# Fitting a nanobody to the helices of ZapA

The target is the cell division protein ZapA from Cytophagales, possibly just one domain of it. The site is mostly helical, with acidic side chains lying among aromatic and aliphatic ones. A binder must cover the greasy patches while giving the nearby charges either a partner or access to water.

Target sequence: MESFDAPVVFDLNGEQIRFMVPESNERYFREAKEILNDRLAALRTEYSAFASSQTLVSVLAVEALVDALMVNERYQKLKVEVNSRLESIQTKFDN

Starting nanobody: QVQLQESGGGLVQAGGSLRLSCAASGNISSINSIGWYRQAPGKEREFVAAIIGRYFPLYADSVKGRFTISRDNAKNTVYLQMNSLKPEDTAVYYCASSALDYWGQGTQVTVSS

In silico complex, binder last:
Amino acid sequence: MESFDAPVVFDLNGEQIRFMVPESNERYFREAKEILNDRLAALRTEYSAFASSQTLVSVLAVEALVDALMVNERYQKLKVEVNSRLESIQTKFDN
Amino acid sequence: QVQLQESGGGLVQAGGSLRLSCAASGNISSINSIGWYRQAPGKEREFVAAIIGRYFPLYADSVKGRFTISRDNAKNTVYLQMNSLKPEDTAVYYCASSALDYWGQGTQVTVSS
């Protein structure tokens, strides 16, 4: 049974976007909103003369996705390694 | 708290190359970018180059194509490779972090004609 959906307002770079998300995921959206807004504000303070806000938001989005892809890959490799070790342990006892 | 330490400055002939290093230590997870600025005598400090996050390089127009910024995330070190140096590049070069308004001591780069 899935949790009930809740609205989350994501305001970033002057845009308000409303999501309907499972309640179990609401905290991730709130944390993402805080992190991204803090990062964007810092980057705008330093680099607004050299890069548009749209460029800075796009960079943050791409790097976040790259990080997620890398973390997922490391997780899959770890999962395979753990399963392999468990199978090795089982084989020793099945003899 | 973050500490930044520059190295690699020196005297070089016009057309030559230098590589600057900026080693970062402390609470580095809060750093959104690390960059290089320079200040020539009697002039205001100006932006040279930065790495935004871990992968995105940004350059001032005056150095595009001649300077390359890179980051070794394992060592938390940012490098500035300066090629085709000109006398106009003569300045004290500072490493800085935008998130903490933190600056290094600076390293002198002198390009002789």

All structures and binding outcomes here are computed predictions, not measurements. Numbering runs sequentially along each chain, rather than by an antibody scheme.

At the start, the binder's Ser33, Phe47, Ala50, Ile52 and Leu58 surround the target's Tyr47, while its CDR2 loop hydrogen-bonds to the target's Glu63. Every mutation is in the binder, and each mutant is built on, and compared with, the best design so far.

## Serine 33 to glycine, alanine 50 to tryptophan

Ser33 in CDR1 and Ala50 in CDR2 both touch the target's Tyr47, the serine also hydrogen-bonding to it. The sequence containing both mutations is predicted to bind far more loosely. No reliable binding geometry emerges. Tryptophan may crowd the ring and glycine gives up the hydroxyl, but their effects cannot be separated.

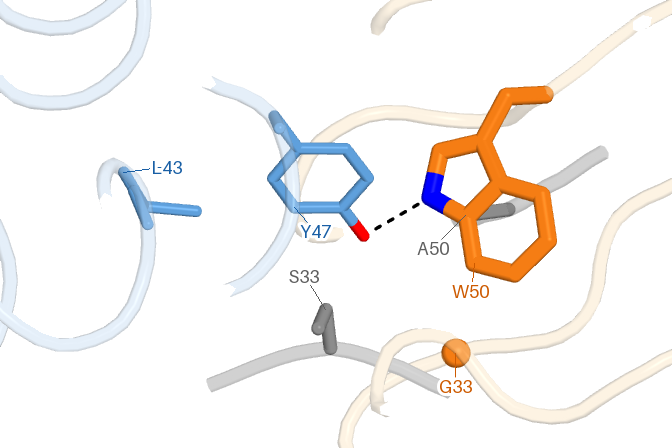
Serine 33 to glycine and alanine 50 to tryptophan near Leu43 and Tyr47, with old side chains gray, new ones orange and target residues blue. In every panel, a dashed line is a polar contact in that particular model; the text follows the consensus of the predictions, so the two can differ.

## Arginine 54 to lysine, serine 98 to arginine

Arg54 in CDR2 forms a salt bridge with the target's Asp67 and a backbone hydrogen bond with Glu63. Ser98 in CDR3 only grazes the target's Glu46. Carrying both mutations, the modelled complex appears more stable, and both are kept. Lys54 preserves the old interactions, while Arg98 lies against Glu46 and adds a backbone hydrogen bond. That new contact is a plausible cause, though neither mutation is tested alone.

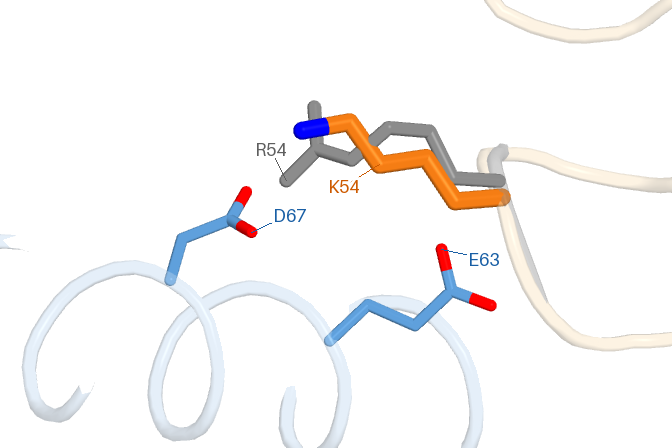
Arginine 54 to lysine, with the target's Glu63 and Asp67.

## Tyrosine 55 to glutamate

Tyr55 in CDR2 rests on the target's Glu63 and Val66, with a backbone hydrogen bond to Glu63. Judged against the best design so far, glutamate confers greatly diminished predicted binding. The binder finds no convincing placement, probably because a carboxylate replaces the ring beside an already acidic surface.

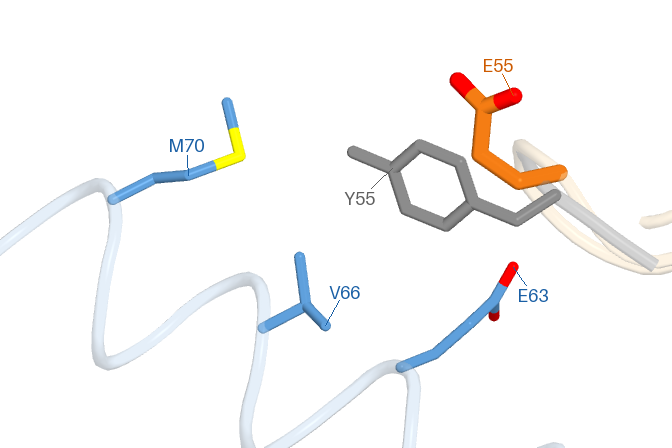
Tyrosine 55 to glutamate, with the target's Glu63, Val66 and Met70.

## Leucine 100 to lysine

Leu100 in CDR3 makes no lasting contact with the target. For the lysine variant, the predicted affinity improves, and the mutation is carried forward. Lys100 forms a salt bridge with the target's Asp38, and the binder's Leu58 picks up contact with the target's Ala51. A flexible, positive side chain seems to recruit an acid that leucine could not use.

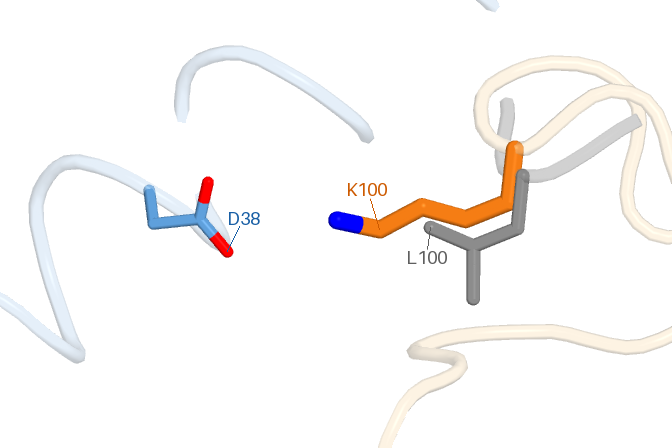
Leucine 100 to lysine, with the target's Asp38.

## Alanine 99 to serine

Ala99 in CDR3 touches the target's Ala42 and makes a backbone hydrogen bond with Glu46. Engineered into the best design so far, serine roughly preserves predicted binding. The hydrogen bond survives and the Ala42 contact fades, suggesting that a similarly small side chain suffices. With no gain, alanine stays.

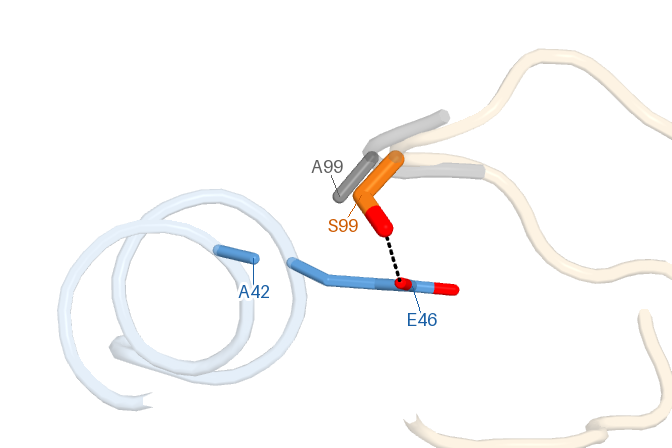
Alanine 99 to serine, with the target's Ala42 and Glu46.

## Alanine 99 to glycine

This mutation removes the methyl group that meets the target's Ala42. The mutant looks like a step backward in predicted binding. It keeps the Glu46 hydrogen bond and loses Ala42, just as serine does, so contacts do not explain the difference. Glycine may leave the loop too flexible.

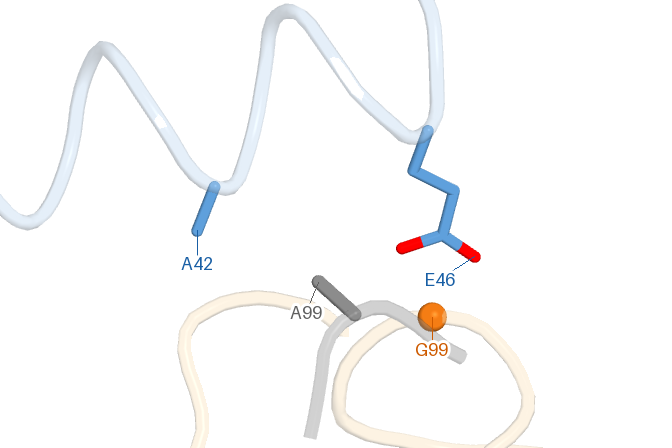
Alanine 99 to glycine, with the target's Ala42 and Glu46.

## Tyrosine 55 to tryptophan

A larger ring replaces the one lying across the target's Glu63 and Val66. The sequence containing tryptophan is predicted to bind more loosely. Trp55 retains the Glu63 interactions but loses Val66, and a regained salt bridge from the binder's Lys54 to the target's Asp67 does not compensate. Ring shape apparently matters here.

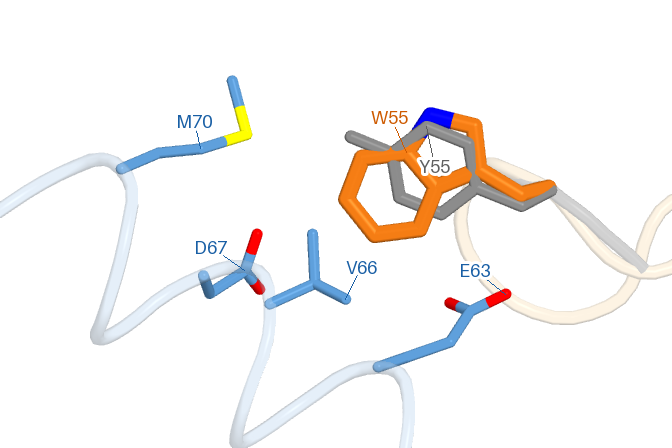
Tyrosine 55 to tryptophan, with the target's Glu63, Val66, Asp67 and Met70.

## Leucine 58 to lysine, arginine 98 to proline

Leu58 in CDR2 covers the target's Tyr47, Phe50 and Ala51, while Arg98 engages its Glu46. Carrying both mutations, the modelled complex appears far less stable. It has no well-defined arrangement. Either change could be responsible: lysine brings charge to a hydrophobic patch, and proline constrains the backbone and removes its NH donor.

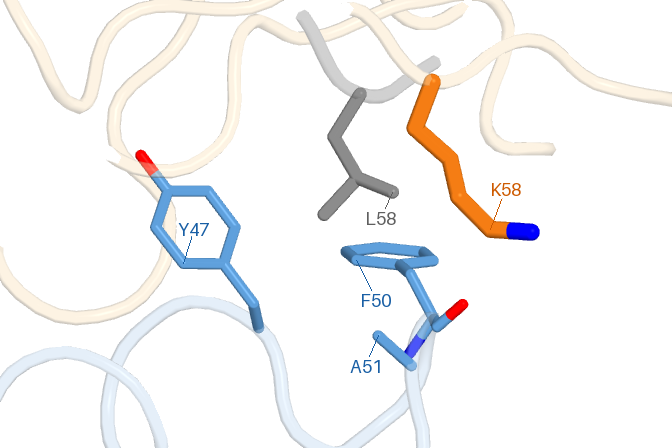
Leucine 58 to lysine, with the target's Tyr47, Phe50 and Ala51.

## Asparagine 32 to tyrosine, glycine 35 to alanine

In CDR1, Asn32 touches the target's Arg39 and Leu43, while Gly35 has no consistent partner. Judged against the best design so far, the pair confers improved predicted binding, and both are kept. Tyr32 extends the contact to the target's Leu60, and Ala35 meets its Tyr47. The binder's Ala99 also gains the target's Thr45, although Leu58 loses the target's Phe50. Both new side chains plausibly fill space against nonpolar groups.

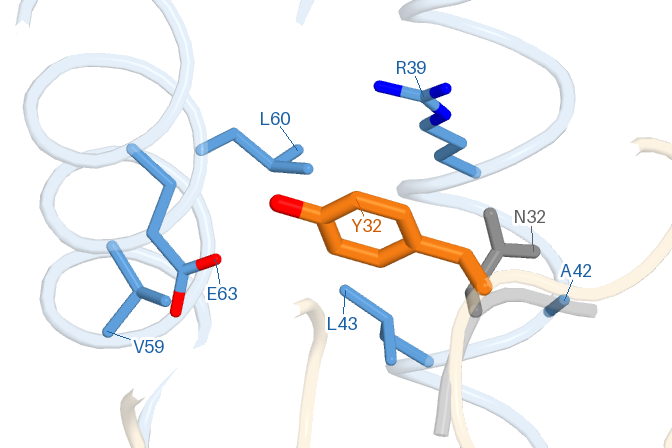
Asparagine 32 to tyrosine, with target residues including Arg39, Leu43 and Leu60.

## Tyrosine 32 to aspartate, alanine 99 to tyrosine

Tyr32 spans the target's Arg39, Leu43 and Leu60, and Ala99 sits against its Ala42, Thr45 and Glu46. For this variant, the predicted affinity declines sharply. Asp32 disengages. Tyr99 still touches Ala42 and Thr45, but both it and the binder's Arg98 lose their hydrogen bonds to Glu46. Lost packing and a displaced CDR3 may both contribute.

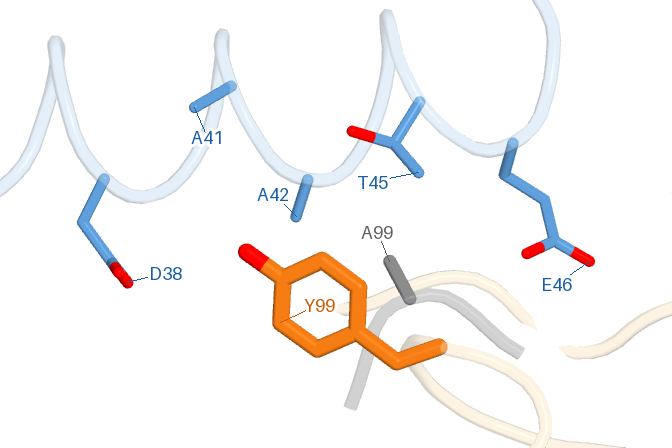
Alanine 99 to tyrosine, with target residues including Ala42, Thr45 and Glu46.

## Tyrosine 55 to glycine, alanine 99 to lysine

Tyr55 contacts the target's Glu63 and Val66, and Ala99 its Ala42, Thr45 and Glu46. Together, these mutations greatly loosen predicted binding. Gly55 loses touch, Lys99 keeps only the Glu46 backbone hydrogen bond, and the binder shifts. Its Tyr32 leaves the target's Arg39 and Leu60 for Glu63. Changing both loops probably unseats the whole interface.

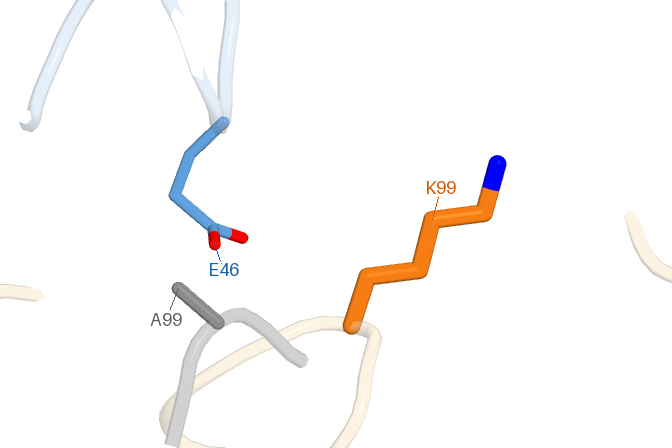
Alanine 99 to lysine near the target's Glu46, with the old binder laid onto the new pose.

## Glycine 53 to arginine, lysine 100 to arginine

Gly53 in CDR2 just brushes the target's Glu63, and Lys100 pairs with its Asp38. This mutant looks like a large step backward in predicted binding. Arg53 forms a salt bridge with Glu63 but approaches the target's like-charged Arg39, while Arg100 loses Asp38. The binder's Lys54 also loses its hydrogen bond to Glu63. A new salt bridge can apparently be outweighed by the accompanying disruption.

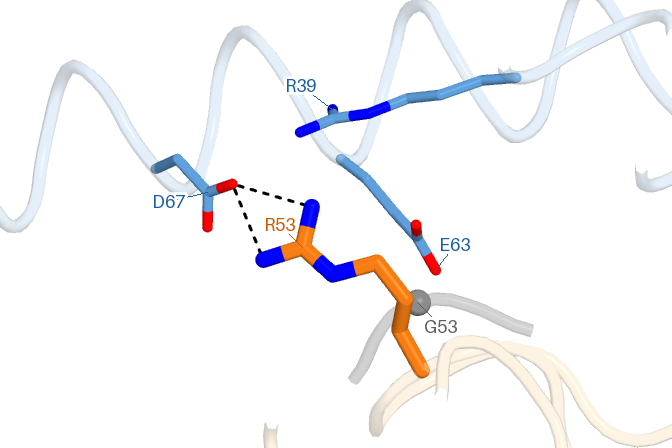
Glycine 53 to arginine, with the target's Arg39, Glu63 and Asp67.

## Alanine 35 to leucine, alanine 50 to proline

Both alanines rest against the target's Tyr47. The sequence containing both mutations is predicted to bind far more loosely. No dependable complex is obtained. Leucine may overfill the space around the ring, or proline may distort the strand leading into CDR2.

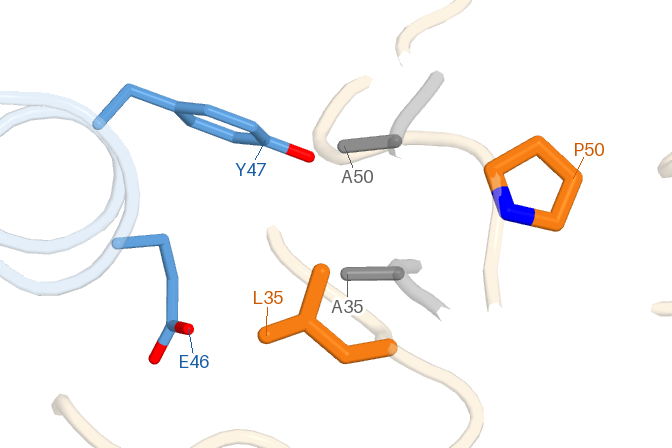
Alanine 35 to leucine and alanine 50 to proline, with the target's Glu46 and Tyr47.

## Glycine 53 to threonine, lysine 54 to arginine

Gly53 skims the target's Glu63, while Lys54 engages Glu63 and Asp67. Carrying both mutations, the modelled complex appears much less stable. Thr53 touches Glu63 and Arg54 forms salt bridges with both acids, but the binder's Tyr55 and Tyr37 lose their hydrogen bonds to the target's Glu63 and Glu46, respectively. Since the starting design accommodates Arg54, threonine is the likelier cause.

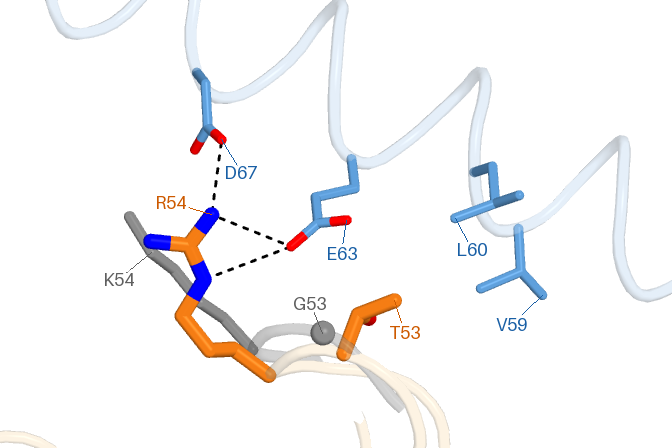
Glycine 53 to threonine and lysine 54 to arginine, with the target's Val59, Leu60, Glu63 and Asp67.

## Alanine 35 to glycine, glycine 53 to threonine

Ala35 touches the target's Tyr47, and Gly53 makes only glancing contact with its Glu63. Judged against the best design so far, the pair confers greatly diminished predicted binding. Gly35 loses Tyr47. Thr53 meets the target's Val59 and Glu63, but the binder's Lys54 and Tyr55 lose their backbone hydrogen bonds to Glu63. Every replacement of Gly53 accompanies such a loss, suggesting that the loop needs glycine's small size or flexibility, though none is tested alone.

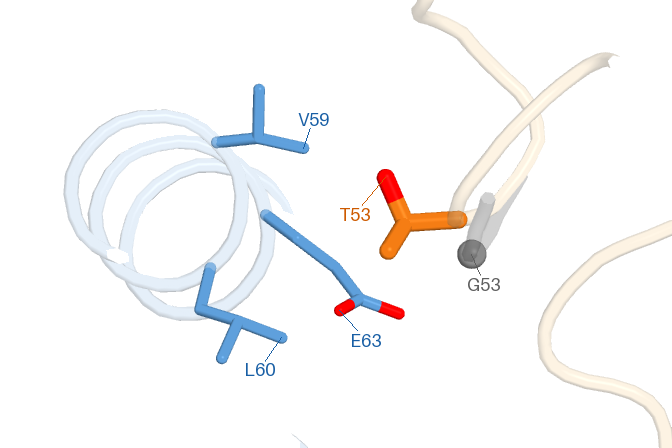
Glycine 53 to threonine, with the target's Val59, Leu60 and Glu63.

## Tyrosine 55 to leucine

An aliphatic side chain replaces the ring resting on the target's Glu63 and Val66. For the leucine variant, the predicted affinity declines. Leu55 holds Glu63 but, like tryptophan, misses Val66, and the binder's Phe56 loses its backbone hydrogen bond to Glu63. Hydrophobicity without tyrosine's shape seems insufficient.

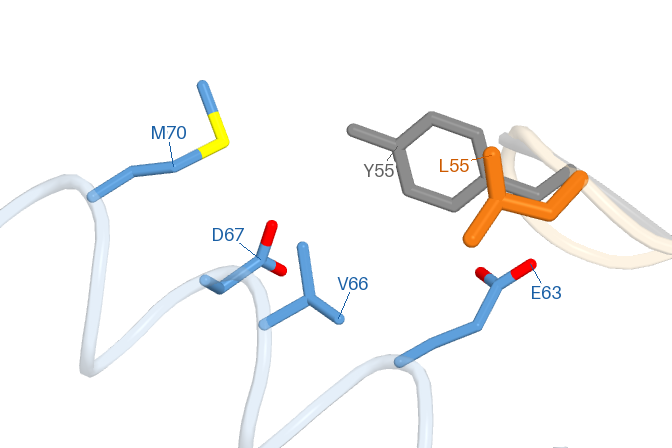
Tyrosine 55 to leucine, with the target's Glu63, Val66, Asp67 and Met70.

## Serine 33 to methionine, alanine 99 to tyrosine

Ser33 hydrogen-bonds to the target's Tyr47, and Ala99 nestles against its Ala42, Thr45 and Glu46. Engineered into the best design so far, these mutations greatly loosen predicted binding. Met33 touches the target's Ala42, Leu43 and Tyr47 but gives up the hydrogen bond, while Tyr99 retains only its backbone hydrogen bond to Glu46. The binder's Ala35 also loses Tyr47. The added bulk may prevent close seating.

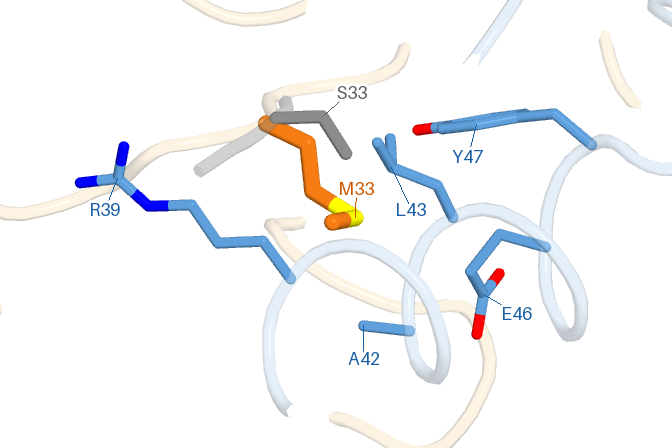
Serine 33 to methionine, with target residues including Ala42, Leu43 and Tyr47.

## Alanine 99 to isoleucine

A branched side chain replaces the methyl beside the target's Ala42 and Thr45. Honestly, the prediction for this mutant looks like a step backward. Ile99 keeps both contacts but loses the Glu46 hydrogen bond. The binder's Arg98 releases the target's backbone, and Lys100 loses its salt bridge to the target's Asp38. Extra bulk probably pushes CDR3 out of position.

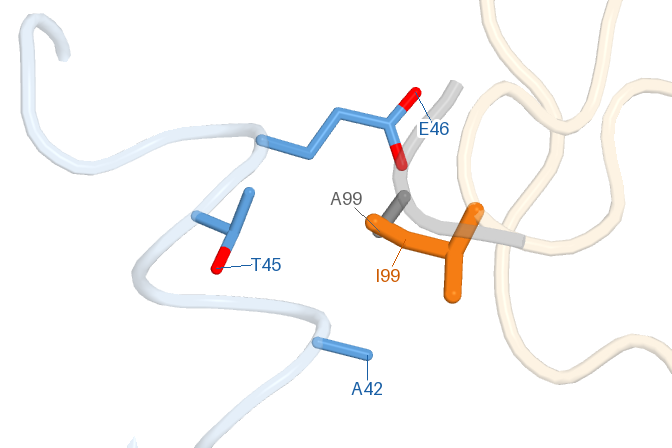
Alanine 99 to isoleucine, with the target's Ala42, Thr45 and Glu46.

## Tyrosine 32 to asparagine

Tyr32, which touches the target's Arg39, Leu43 and Leu60, reverts to the starting residue while Ala35 stays. The sequence containing asparagine is predicted to bind more loosely. Asn32 reaches only Arg39, and the binder's Arg98 and Ala99 lose their hold on the target's Thr45. This isolates a contribution from tyrosine, likely through covering the leucines. The separate value of Ala35 remains uncertain.

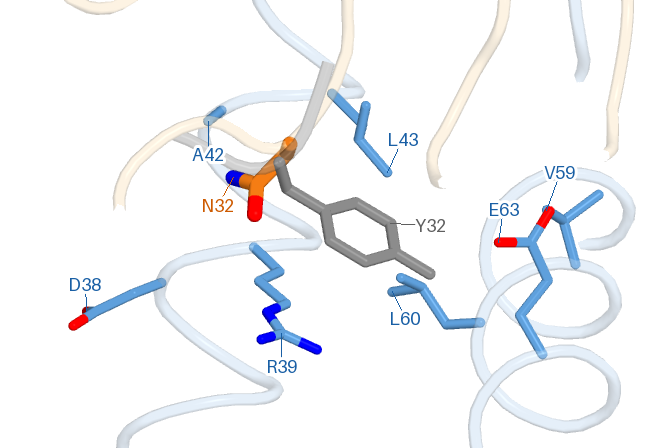
Tyrosine 32 to asparagine, with target residues including Arg39, Leu43 and Leu60.

## What this target wants from a binder

The best design overall combines asparagine 32 to tyrosine, glycine 35 to alanine, arginine 54 to lysine, serine 98 to arginine and leucine 100 to lysine. It is predicted to bind far better than the start, with a confidently modelled interface.

Final nanobody: QVQLQESGGGLVQAGGSLRLSCAASGNISSIYSIAWYRQAPGKEREFVAAIIGKYFPLYADSVKGRFTISRDNAKNTVYLQMNSLKPEDTAVYYCASRAKDYWGQGTQVTVSS

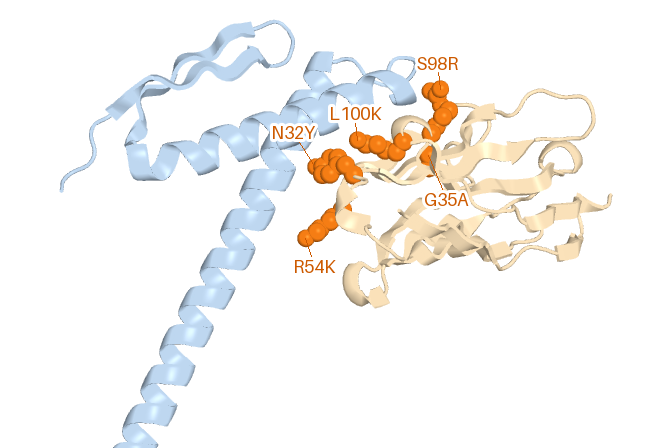
The whole final complex, with the target pale blue, the binder pale orange and side chains that differ from the start as orange spheres.

The predictions favor a close fit around the target's Tyr47, with small binder residues at 33, 35 and 50 and hydrophobic ones at 47, 52 and 58, although this evidence comes from paired mutations and modelled contacts. Single mutations support tyrosine at binder position 32, over the target's Leu43 and Leu60, and at 55, over its Glu63 and Val66.

They also favor positive side chains facing the target's acids: most clearly the binder's Lys100 at Asp38, alongside Lys54 at Asp67 and Arg98 at Glu46. Backbone hydrogen bonds to the target's Glu63 and Glu46 appear to need compact binder residues nearby, with glycine at 53 and alanine or serine at 99. The changes to avoid are negative charge at 55, glycine or bulk at 99, and probably any enlargement at 53 or in the small residues around the target's Tyr47.